Sequence changes in a minibinder against a putative HTH-type transcriptional regulator

The target was a putative HTH-type transcriptional regulator from Lactobacillales.

Target sequence: MEILINTKEKIVNLGLELIQTRGINGFSFADIAKVIDIKKASIHYYFPSKTDLIEAVLEKYSTNFFEALEQSTASTLKAKLEYYTSLYRMNLMEGRICLCSDLAMDTYNLNDSINNKVGDFFQKNISWLEKQFTEYKSSQKASEFFAGIQGAQLISRNQKRIDYFDEVITKSIDDLLLSVEK

Starting binder sequence: MDFKNNGLIKTFYDRFENFVYLRKDKDLDDVAEEYKELVKEAGFKEIADYIDEFADYIREERQ

The predicted pose of the binder on its target:
């Protein structure tokens, strides 16, 4: 097996998890240094500030999300939406929610560049859903379906109830499928 | 296998590596079995087949 993983990438990967589990104000570079057994100065070499780390984390998260979405082999609307929502469900298996959802709750603690990239992530999600709904002539609005996913993951993390997420998503997909081509 | 050519598999490797780093006091094989169950529950059964390979890669890095 040939996976090349460098120190900078390890810092970004751990940064993602710490943001998702502790929030942007819940960890320090010292915490990262301790976990991966490096000097704090080594982290500052790659990321002069926590803001620089958050930007790198966000870029990687967004890239990985849409690459994962591209890898779907689903051919039906139902299967496409089940795969799509599974990418959000993936965070819940580790007690997390979408990075961009967490960052959106910290708008006032983040700079305009980060907040704009979070907005771009949300818009890309809505645009992808809109393309599916238009292709299958669904009358449901993509923004409402997406807002439902956001609410379901938030409540599910707080209550430690993945089955709640599944209940909401199953209902939302069923309702959407009933709206197709009347 | 070359994880860098499959973004989804690489994403799960990165998540697994963090899962391991945060559980340094546990036996790596026990951690891998726990993660397999999490991945299956999330609906990614095909990824579960790679978890032992991920563990082997981490084991090699530790010497």
């Amino acid at each position: 097996m040939e996976i090349l993983i460098n120190t900078k990438e390890k810092i970004v990967n751990l940064g993602l998890e710490l943001i998702q589990t502790r929030g942007i104000n819940g960890f320090s570079f010292a915490d990262i240094a301790k976990v991966i057994d490096i000097k704090k100065a080594s982290i500052h070499y790659y990321f002069p500030s926590k803001t620089d780390l958050i930007e790198a984390v966000l870029e990687k998260y967004s890239t990985n999300f849409f690459e994962a979405l591209e890898q779907s082999t689903a051919s039906t609307l139902k299967a496409k939406l089940e795969y799509y929502t599974s990418l959000y469900r993936m965070n819940l298996m580790e007690g997390r929610i979408c990075l961009c959802s967490d960052l959106a709750m910290d708008t006032y603690n983040l700079n305009d560049s980060i907040n704009n990239k979070v907005g771009d992530f949300f818009q890309k999600n809505i645009s992808w859903l809109e393309k599916q709904f238009t292709e299958y002539k669904s009358s449901q609005k993509a923004s409402e379906f997406f807002a439902g996913i956001q609410g379901a993951q938030l409540i599910s993390r707080n209550q430690k109830r993945i089955d709640y997420f599944d209940e909401v998503i199953t209902k939302s997909i069923d309702d959407l499928l009933l709206s197709v081509e009347k | 296998m070359d994880f860098k050519n499959n973004g989804l598999i690489k994403t799960f490797y990165d998540r697994f590596e963090n899962f391991v780093y945060l559980r340094k006091d546990k036996d790596l094989d026990d951690v891998a079995e726990e993660y397999k169950e999490l991945v299956k529950e999330a609906g990614f059964k095909e990824i579960a087949d790679y978890i032992d390979e991920f563990a082997d890669y981490i084991r090699e890095e530790r010497q």

All structures and outcomes described here were computed rather than measured, and real binding may differ.

(1) Variant L8P was predicted to preserve affinity. Proline tends to disrupt helices, but the binder could not be placed reliably on the target with either residue at this position in its first helix, so no contacts could be compared. The starting design remained the parent sequence.

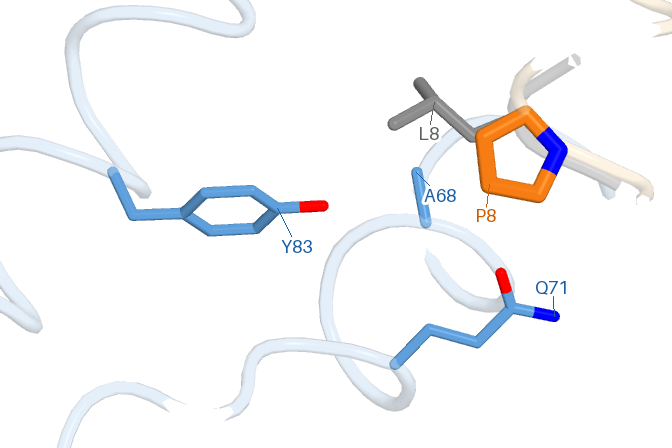
L8P is shown with the old side chain in gray, the new one in orange, and target Ala68, Gln71 and Tyr83 in blue. Dashes in these pictures mark polar contacts in a single prediction; the text follows the consensus of the predictions, so the two can differ.

(2) For Y57W, predicted binding was unchanged relative to the parent sequence. A larger aromatic ring in the binder's third helix left the docking as uncertain as before, and the change was not kept.

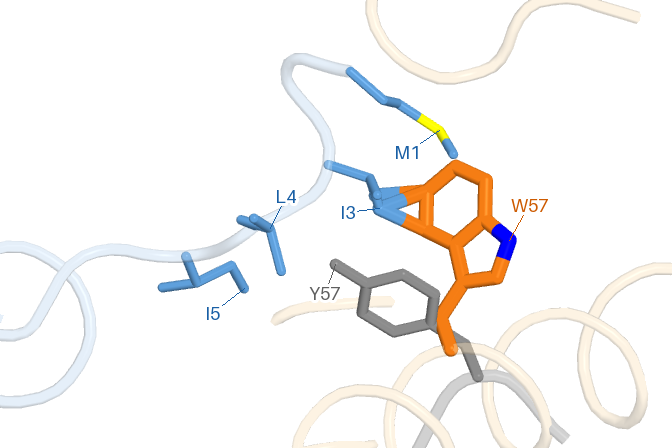
Y57W is shown with target Met1, Ile3, Leu4 and Ile5.

(3) R15D yielded a candidate modelled as about equivalent to the parent sequence. The parent had no dependable contacts, whereas Asp15, in the binder's first helix, formed a salt bridge with target Arg96. It also lay near the like-charged target Glu94, which may have offset that attraction. Arginine was retained.

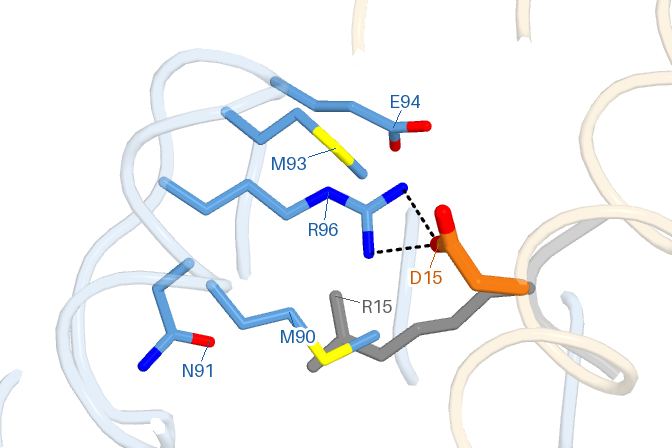
R15D is shown with target Met90, Asn91, Met93, Glu94 and Arg96.

(4) After F12Y and L38F, the binder was predicted to bind more loosely. These changes added a hydroxyl to the first helix and an aromatic ring to the second. Neither candidate nor parent docked convincingly, so contacts did not explain the loss. Both changes were dropped.

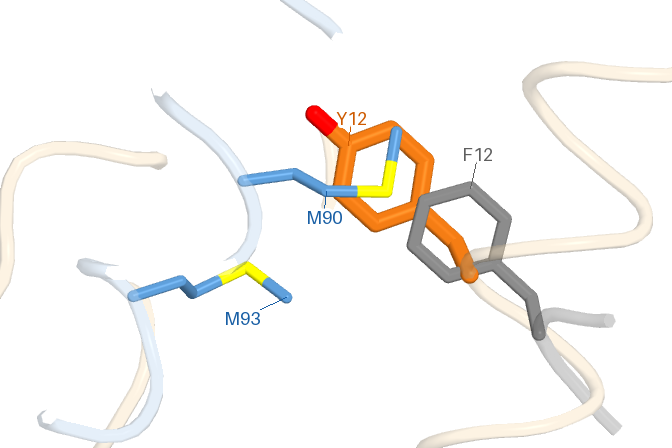
F12Y is shown with target Met90 and Met93.

(5) With Y35L, the binder was expected to bind less tightly. Its second helix lost an aromatic ring and a hydroxyl, but the binding mode was unresolved before and after, leaving the cause unclear. Tyrosine was retained.

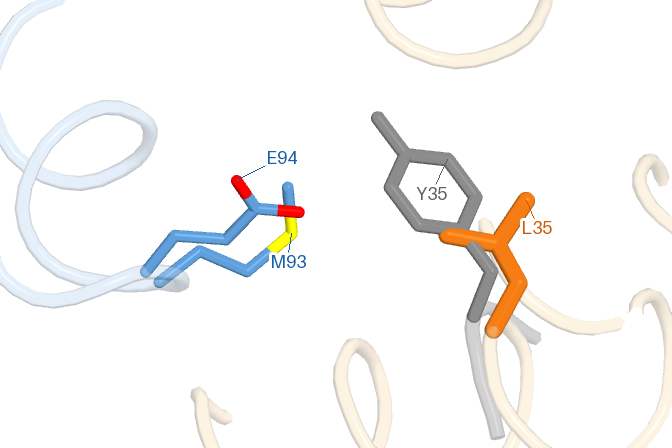
Y35L is shown with target Met93 and Glu94.

(6) Variant L22K was predicted to enhance affinity. Where the parent had no settled placement, Lys22 in the binder's first helix formed a salt bridge with target Glu17. Offering this acid a positive partner instead of a hydrophobic one plausibly helped to orient the helix. This candidate became the parent sequence.

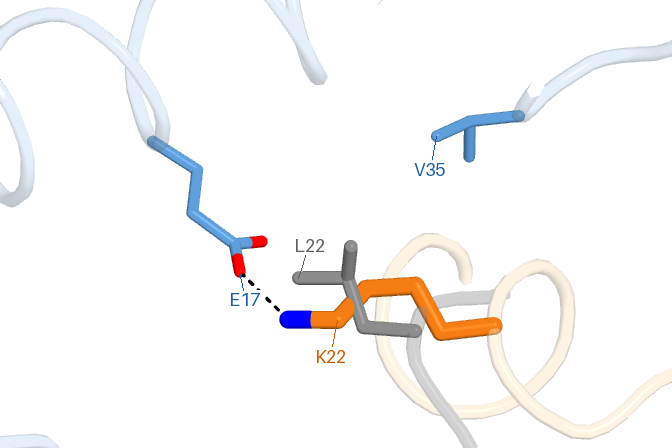
L22K is shown with target Glu17 and Val35.

(7) For N6S, R15W and E61K together, predicted binding was greatly weakened. In the parent, binder Arg15 had hydrogen-bonded to target Asn91 and the Met90 backbone and paired with target Glu94, despite the nearby positive charge of target Arg96. Binder Asn6, in a loop, had grazed target Gln71, and binder Glu61, in the third helix, had rested against target Ile5. The candidate no longer docked reliably. Losing the arginine's polar contacts was a plausible cause, although no change was isolated. All were discarded.

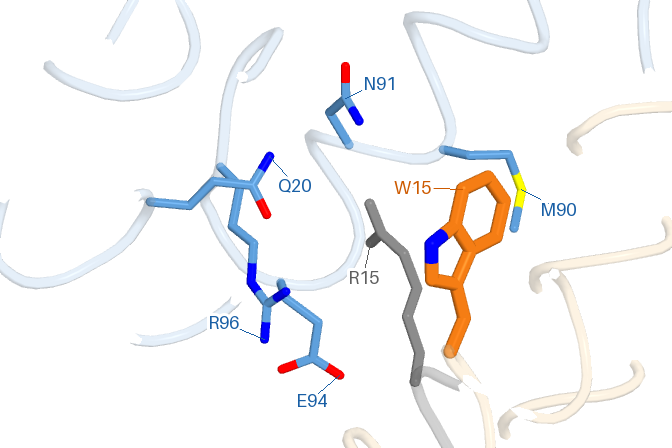
R15W is shown with target Gln20, Met90, Asn91, Glu94 and Arg96.

(8) K10R yielded a binder modelled as tighter. Lys10, in the binder's first helix, had made a hydrogen bond to target Asn64 and a salt bridge with target Glu67. The arginine kept the positive charge but only brushed Asn64, so the contacts did not account for the gain. The change was carried forward.

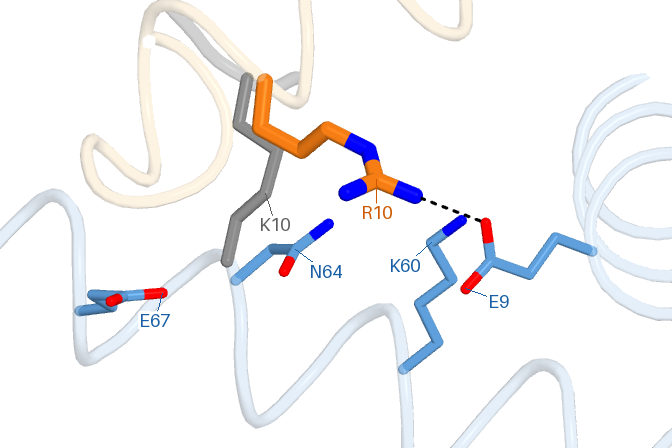
K10R is shown with target Glu9, Lys60, Asn64 and Glu67.

(9) After E17D, the binder was predicted to bind more loosely. Glu17, in the binder's first helix, had lain against target Lys10, and the shorter aspartate formed a salt bridge with it. However, binder Tyr21 lost its hydrogen bond to that lysine, binder Glu61 lost its salt bridge to it, and binder Lys24 lost its hydrogen bond to the target Val35 backbone. These losses may have outweighed the new pairing, and the change was not kept.

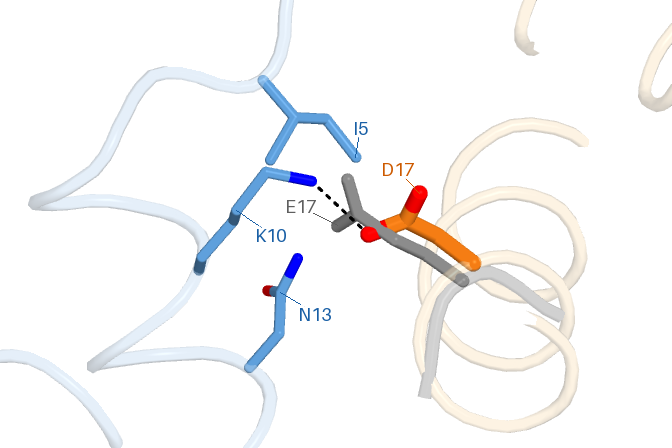
E17D is shown with target Ile5, Lys10 and Asn13.

(10) With G7S and L8I, the binder was expected to bind more tightly. At the start of the first helix, binder Ser7 kept the glycine's backbone hydrogen bond to target Gln71, added one to the target Asn64 backbone, and nestled against target Glu67 and Ala68. Binder Leu8 had contacted target Met90, whereas isoleucine also reached target Tyr83 and Leu87, suggesting a better fit to this hydrophobic patch. Elsewhere, binder Tyr35 gained packing against target Glu94, as did binder Leu38 against target Met93 and Glu94, while binder Phe44 lost touch with target Ser86. Both changes were carried forward, their separate contributions unknown.

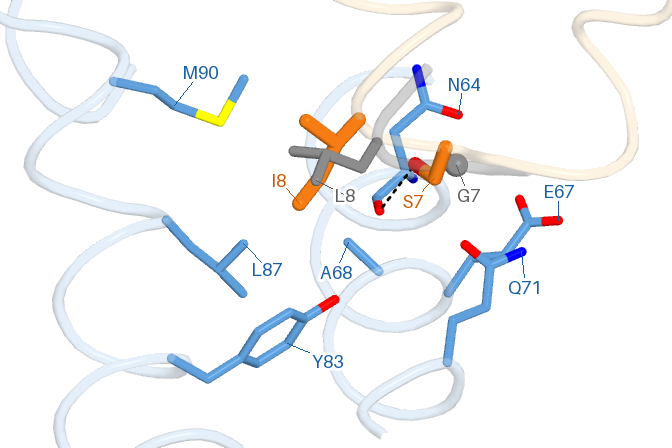
G7S and L8I are shown with target Asn64, Glu67, Ala68, Gln71, Tyr83, Leu87 and Met90.

(11) The variant combining D14E, E17D and Y21L, all in the first helix, was predicted to enhance affinity greatly. Binder Glu14 kept the salt bridge with target Lys60 and the packing against target Asn13, though not the hydrogen bond to it. It also reached target Ile5 and no longer sat near the like-charged target Glu9. Binder Asp17 touched target Ile5 and replaced simple packing against target Lys10 with a salt bridge. Binder Leu21 still lay against that lysine but lacked the tyrosine's hydrogen bond to it and its contact with target Ile36. Elsewhere, binder Lys4 paired with target Glu2, binder Tyr13 hydrogen-bonded to the target Ile3 backbone, and binder Glu61 lost a hydrogen bond to target Asn6. E17D had been unfavorable alone, so its companions may have accommodated or outweighed it. All three entered the parent sequence.

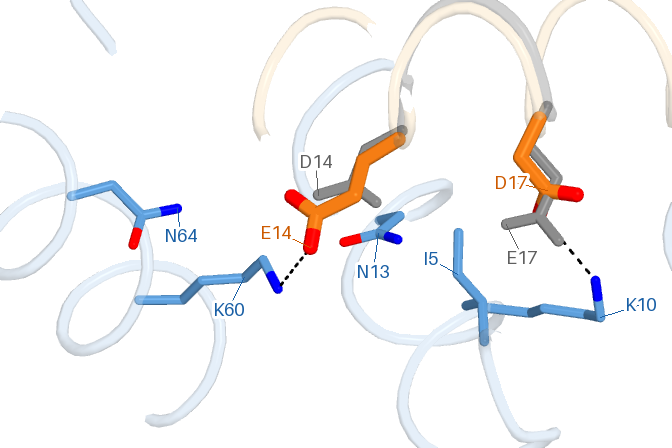
D14E and E17D are shown with target Ile5, Lys10, Asn13, Lys60 and Asn64.

(12) For Y35L in this new background, predicted binding was greatly weakened. Tyr35, in the binder's second helix, had packed against target Met93 and Glu94 and hydrogen-bonded to the latter. With leucine, no reliable complex emerged. Its shorter reach and lack of a hydroxyl probably mattered, consistent with its earlier loss. Tyrosine stayed.

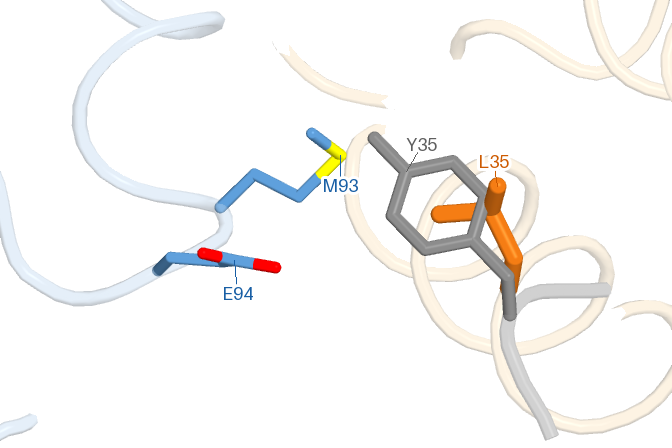
Y35L is shown with target Met93 and Glu94.

(13) S7N and K24E yielded a binder modelled as looser. Binder Asn7 made new hydrogen bonds to target Glu67 and Gln71 but gave up the serine's bond to the target Asn64 backbone. Binder Lys24, in a loop, had bonded to the target Val35 backbone, whereas glutamate, whose charged side chain cannot donate a hydrogen bond, found no stable partner. Binder Tyr57 and Glu60 gained contact with target Met1, but binder Tyr13 and Tyr57 lost, respectively, a hydrogen bond and packing with target Ile3. Binder Tyr35 also stopped packing against target Glu94. Either change could have been responsible, and neither was kept.

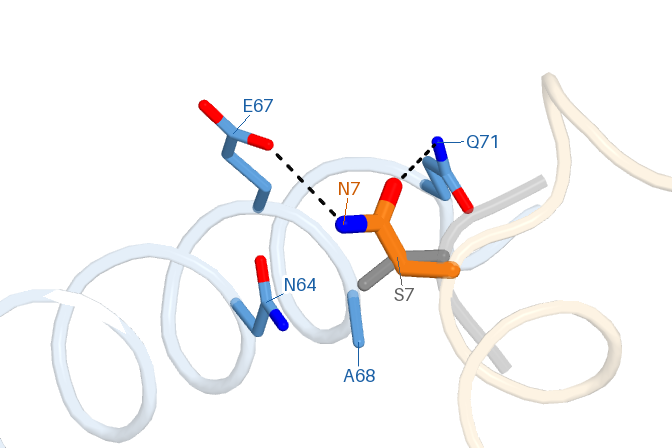
S7N is shown with target Asn64, Glu67, Ala68 and Gln71.

(14) After Y13W, K22P and E61D, the binder was predicted to bind more loosely. Binder Trp13 reproduced the tyrosine's contacts with target Ile3 and Ile5. Binder Pro22 traded the salt bridge with target Glu17 for packing against target Val35, and binder Asp61 traded the one with target Lys10 for packing against target Leu4. Binder Leu21 reached target Leu14, but binder Ser7 lost its packing against target Glu67, and binder Arg15 its pairing with target Glu94. The lost salt bridges, and perhaps strain from a helical proline, could explain the decline. The parent sequence stood.

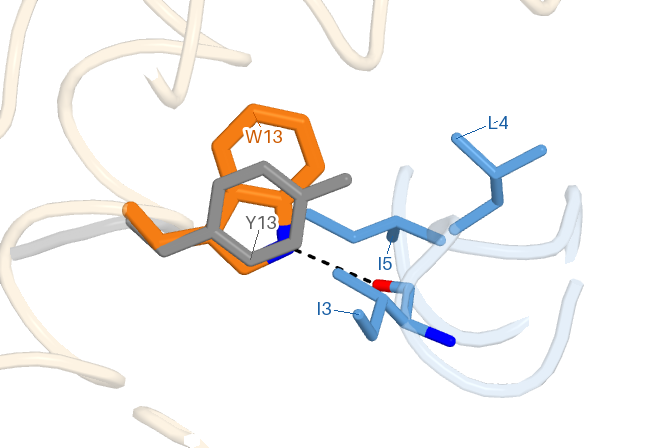
Y13W is shown with target Ile3, Leu4 and Ile5.

(15) With R15L, the binder was expected to bind less tightly. Binder Arg15 had bonded to the target Met90 backbone, paired with target Glu94 and lain against target Arg96. Leucine only skimmed target Met93 and Arg96, and binder Tyr35 also lost its hold on target Glu94. This charged patch appeared to prefer a polar partner, which would also fit the earlier tolerance of aspartate. The change was rejected.

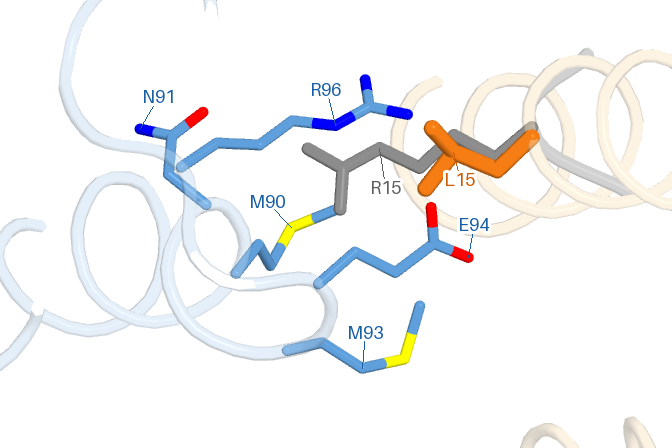
R15L is shown with target Met90, Asn91, Met93, Glu94 and Arg96.

(16) Variant E14D was predicted to preserve affinity. The shorter acid lost contact with target Ile5 but still packed against target Asn13 and paired with target Lys60. This reversal suggested that the gain in candidate 11 depended less on D14E than on Y21L, alone or with E17D. Glutamate was retained.

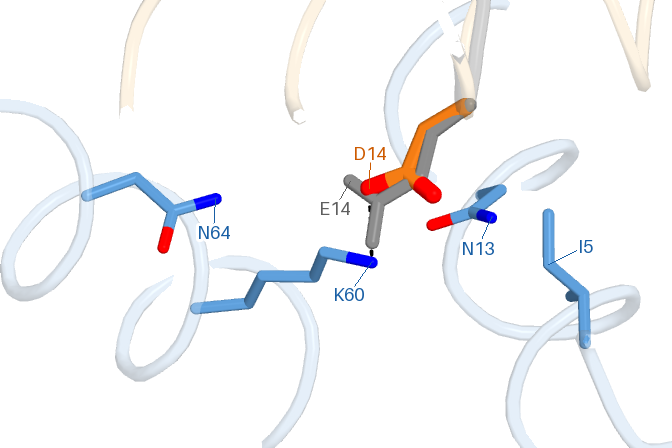
E14D is shown with target Ile5, Asn13, Lys60 and Asn64.

The best design was candidate 11, carrying G7S, L8I, K10R, D14E, E17D, Y21L and L22K. It was predicted to bind far better than the starting design, through a confidently modelled interface.

Final binder sequence: MDFKNNSIIRTFYERFDNFVLKRKDKDLDDVAEEYKELVKEAGFKEIADYIDEFADYIREERQ

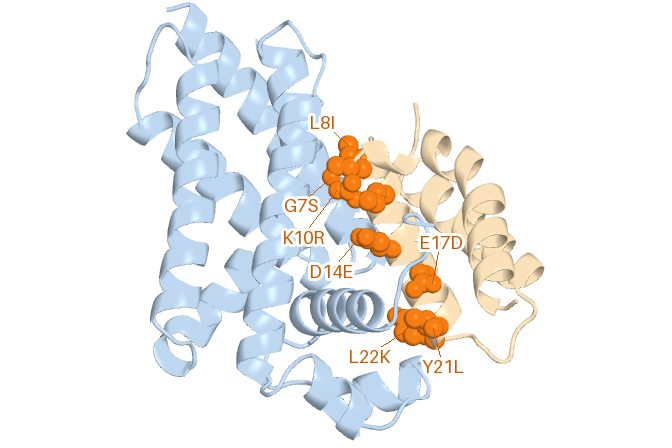
The final complex is shown with the target in pale blue, the binder in pale orange, and side chains differing from the start as orange spheres.

The predictions favored a first helix whose charges complemented the target's: positive side chains at binder positions 10, 15 and 22 for target Glu67, Glu94 and Glu17, and either acid at position 14 for target Lys60. Binder Asp17 and Glu61 paired with target Lys10, although that aspartate was favored only in designs that also had Leu21.

They also favored a small polar residue at binder position 7 beside a branched hydrophobic one at 8. Binder Ile8, Phe12, Leu38, Val39 and Phe44 covered the target's hydrophobic surface around Met90 and Met93, binder Tyr35 supplied a ring and hydroxyl for target Met93 and Glu94, and aromatic binder Phe3, Tyr13 and Tyr57 met target Ile3. The predictions argued against leucine at binder positions 15 and 35 and, less conclusively, against combined changes that removed the polar contacts of binder Ser7, Lys22, Lys24 or Glu61.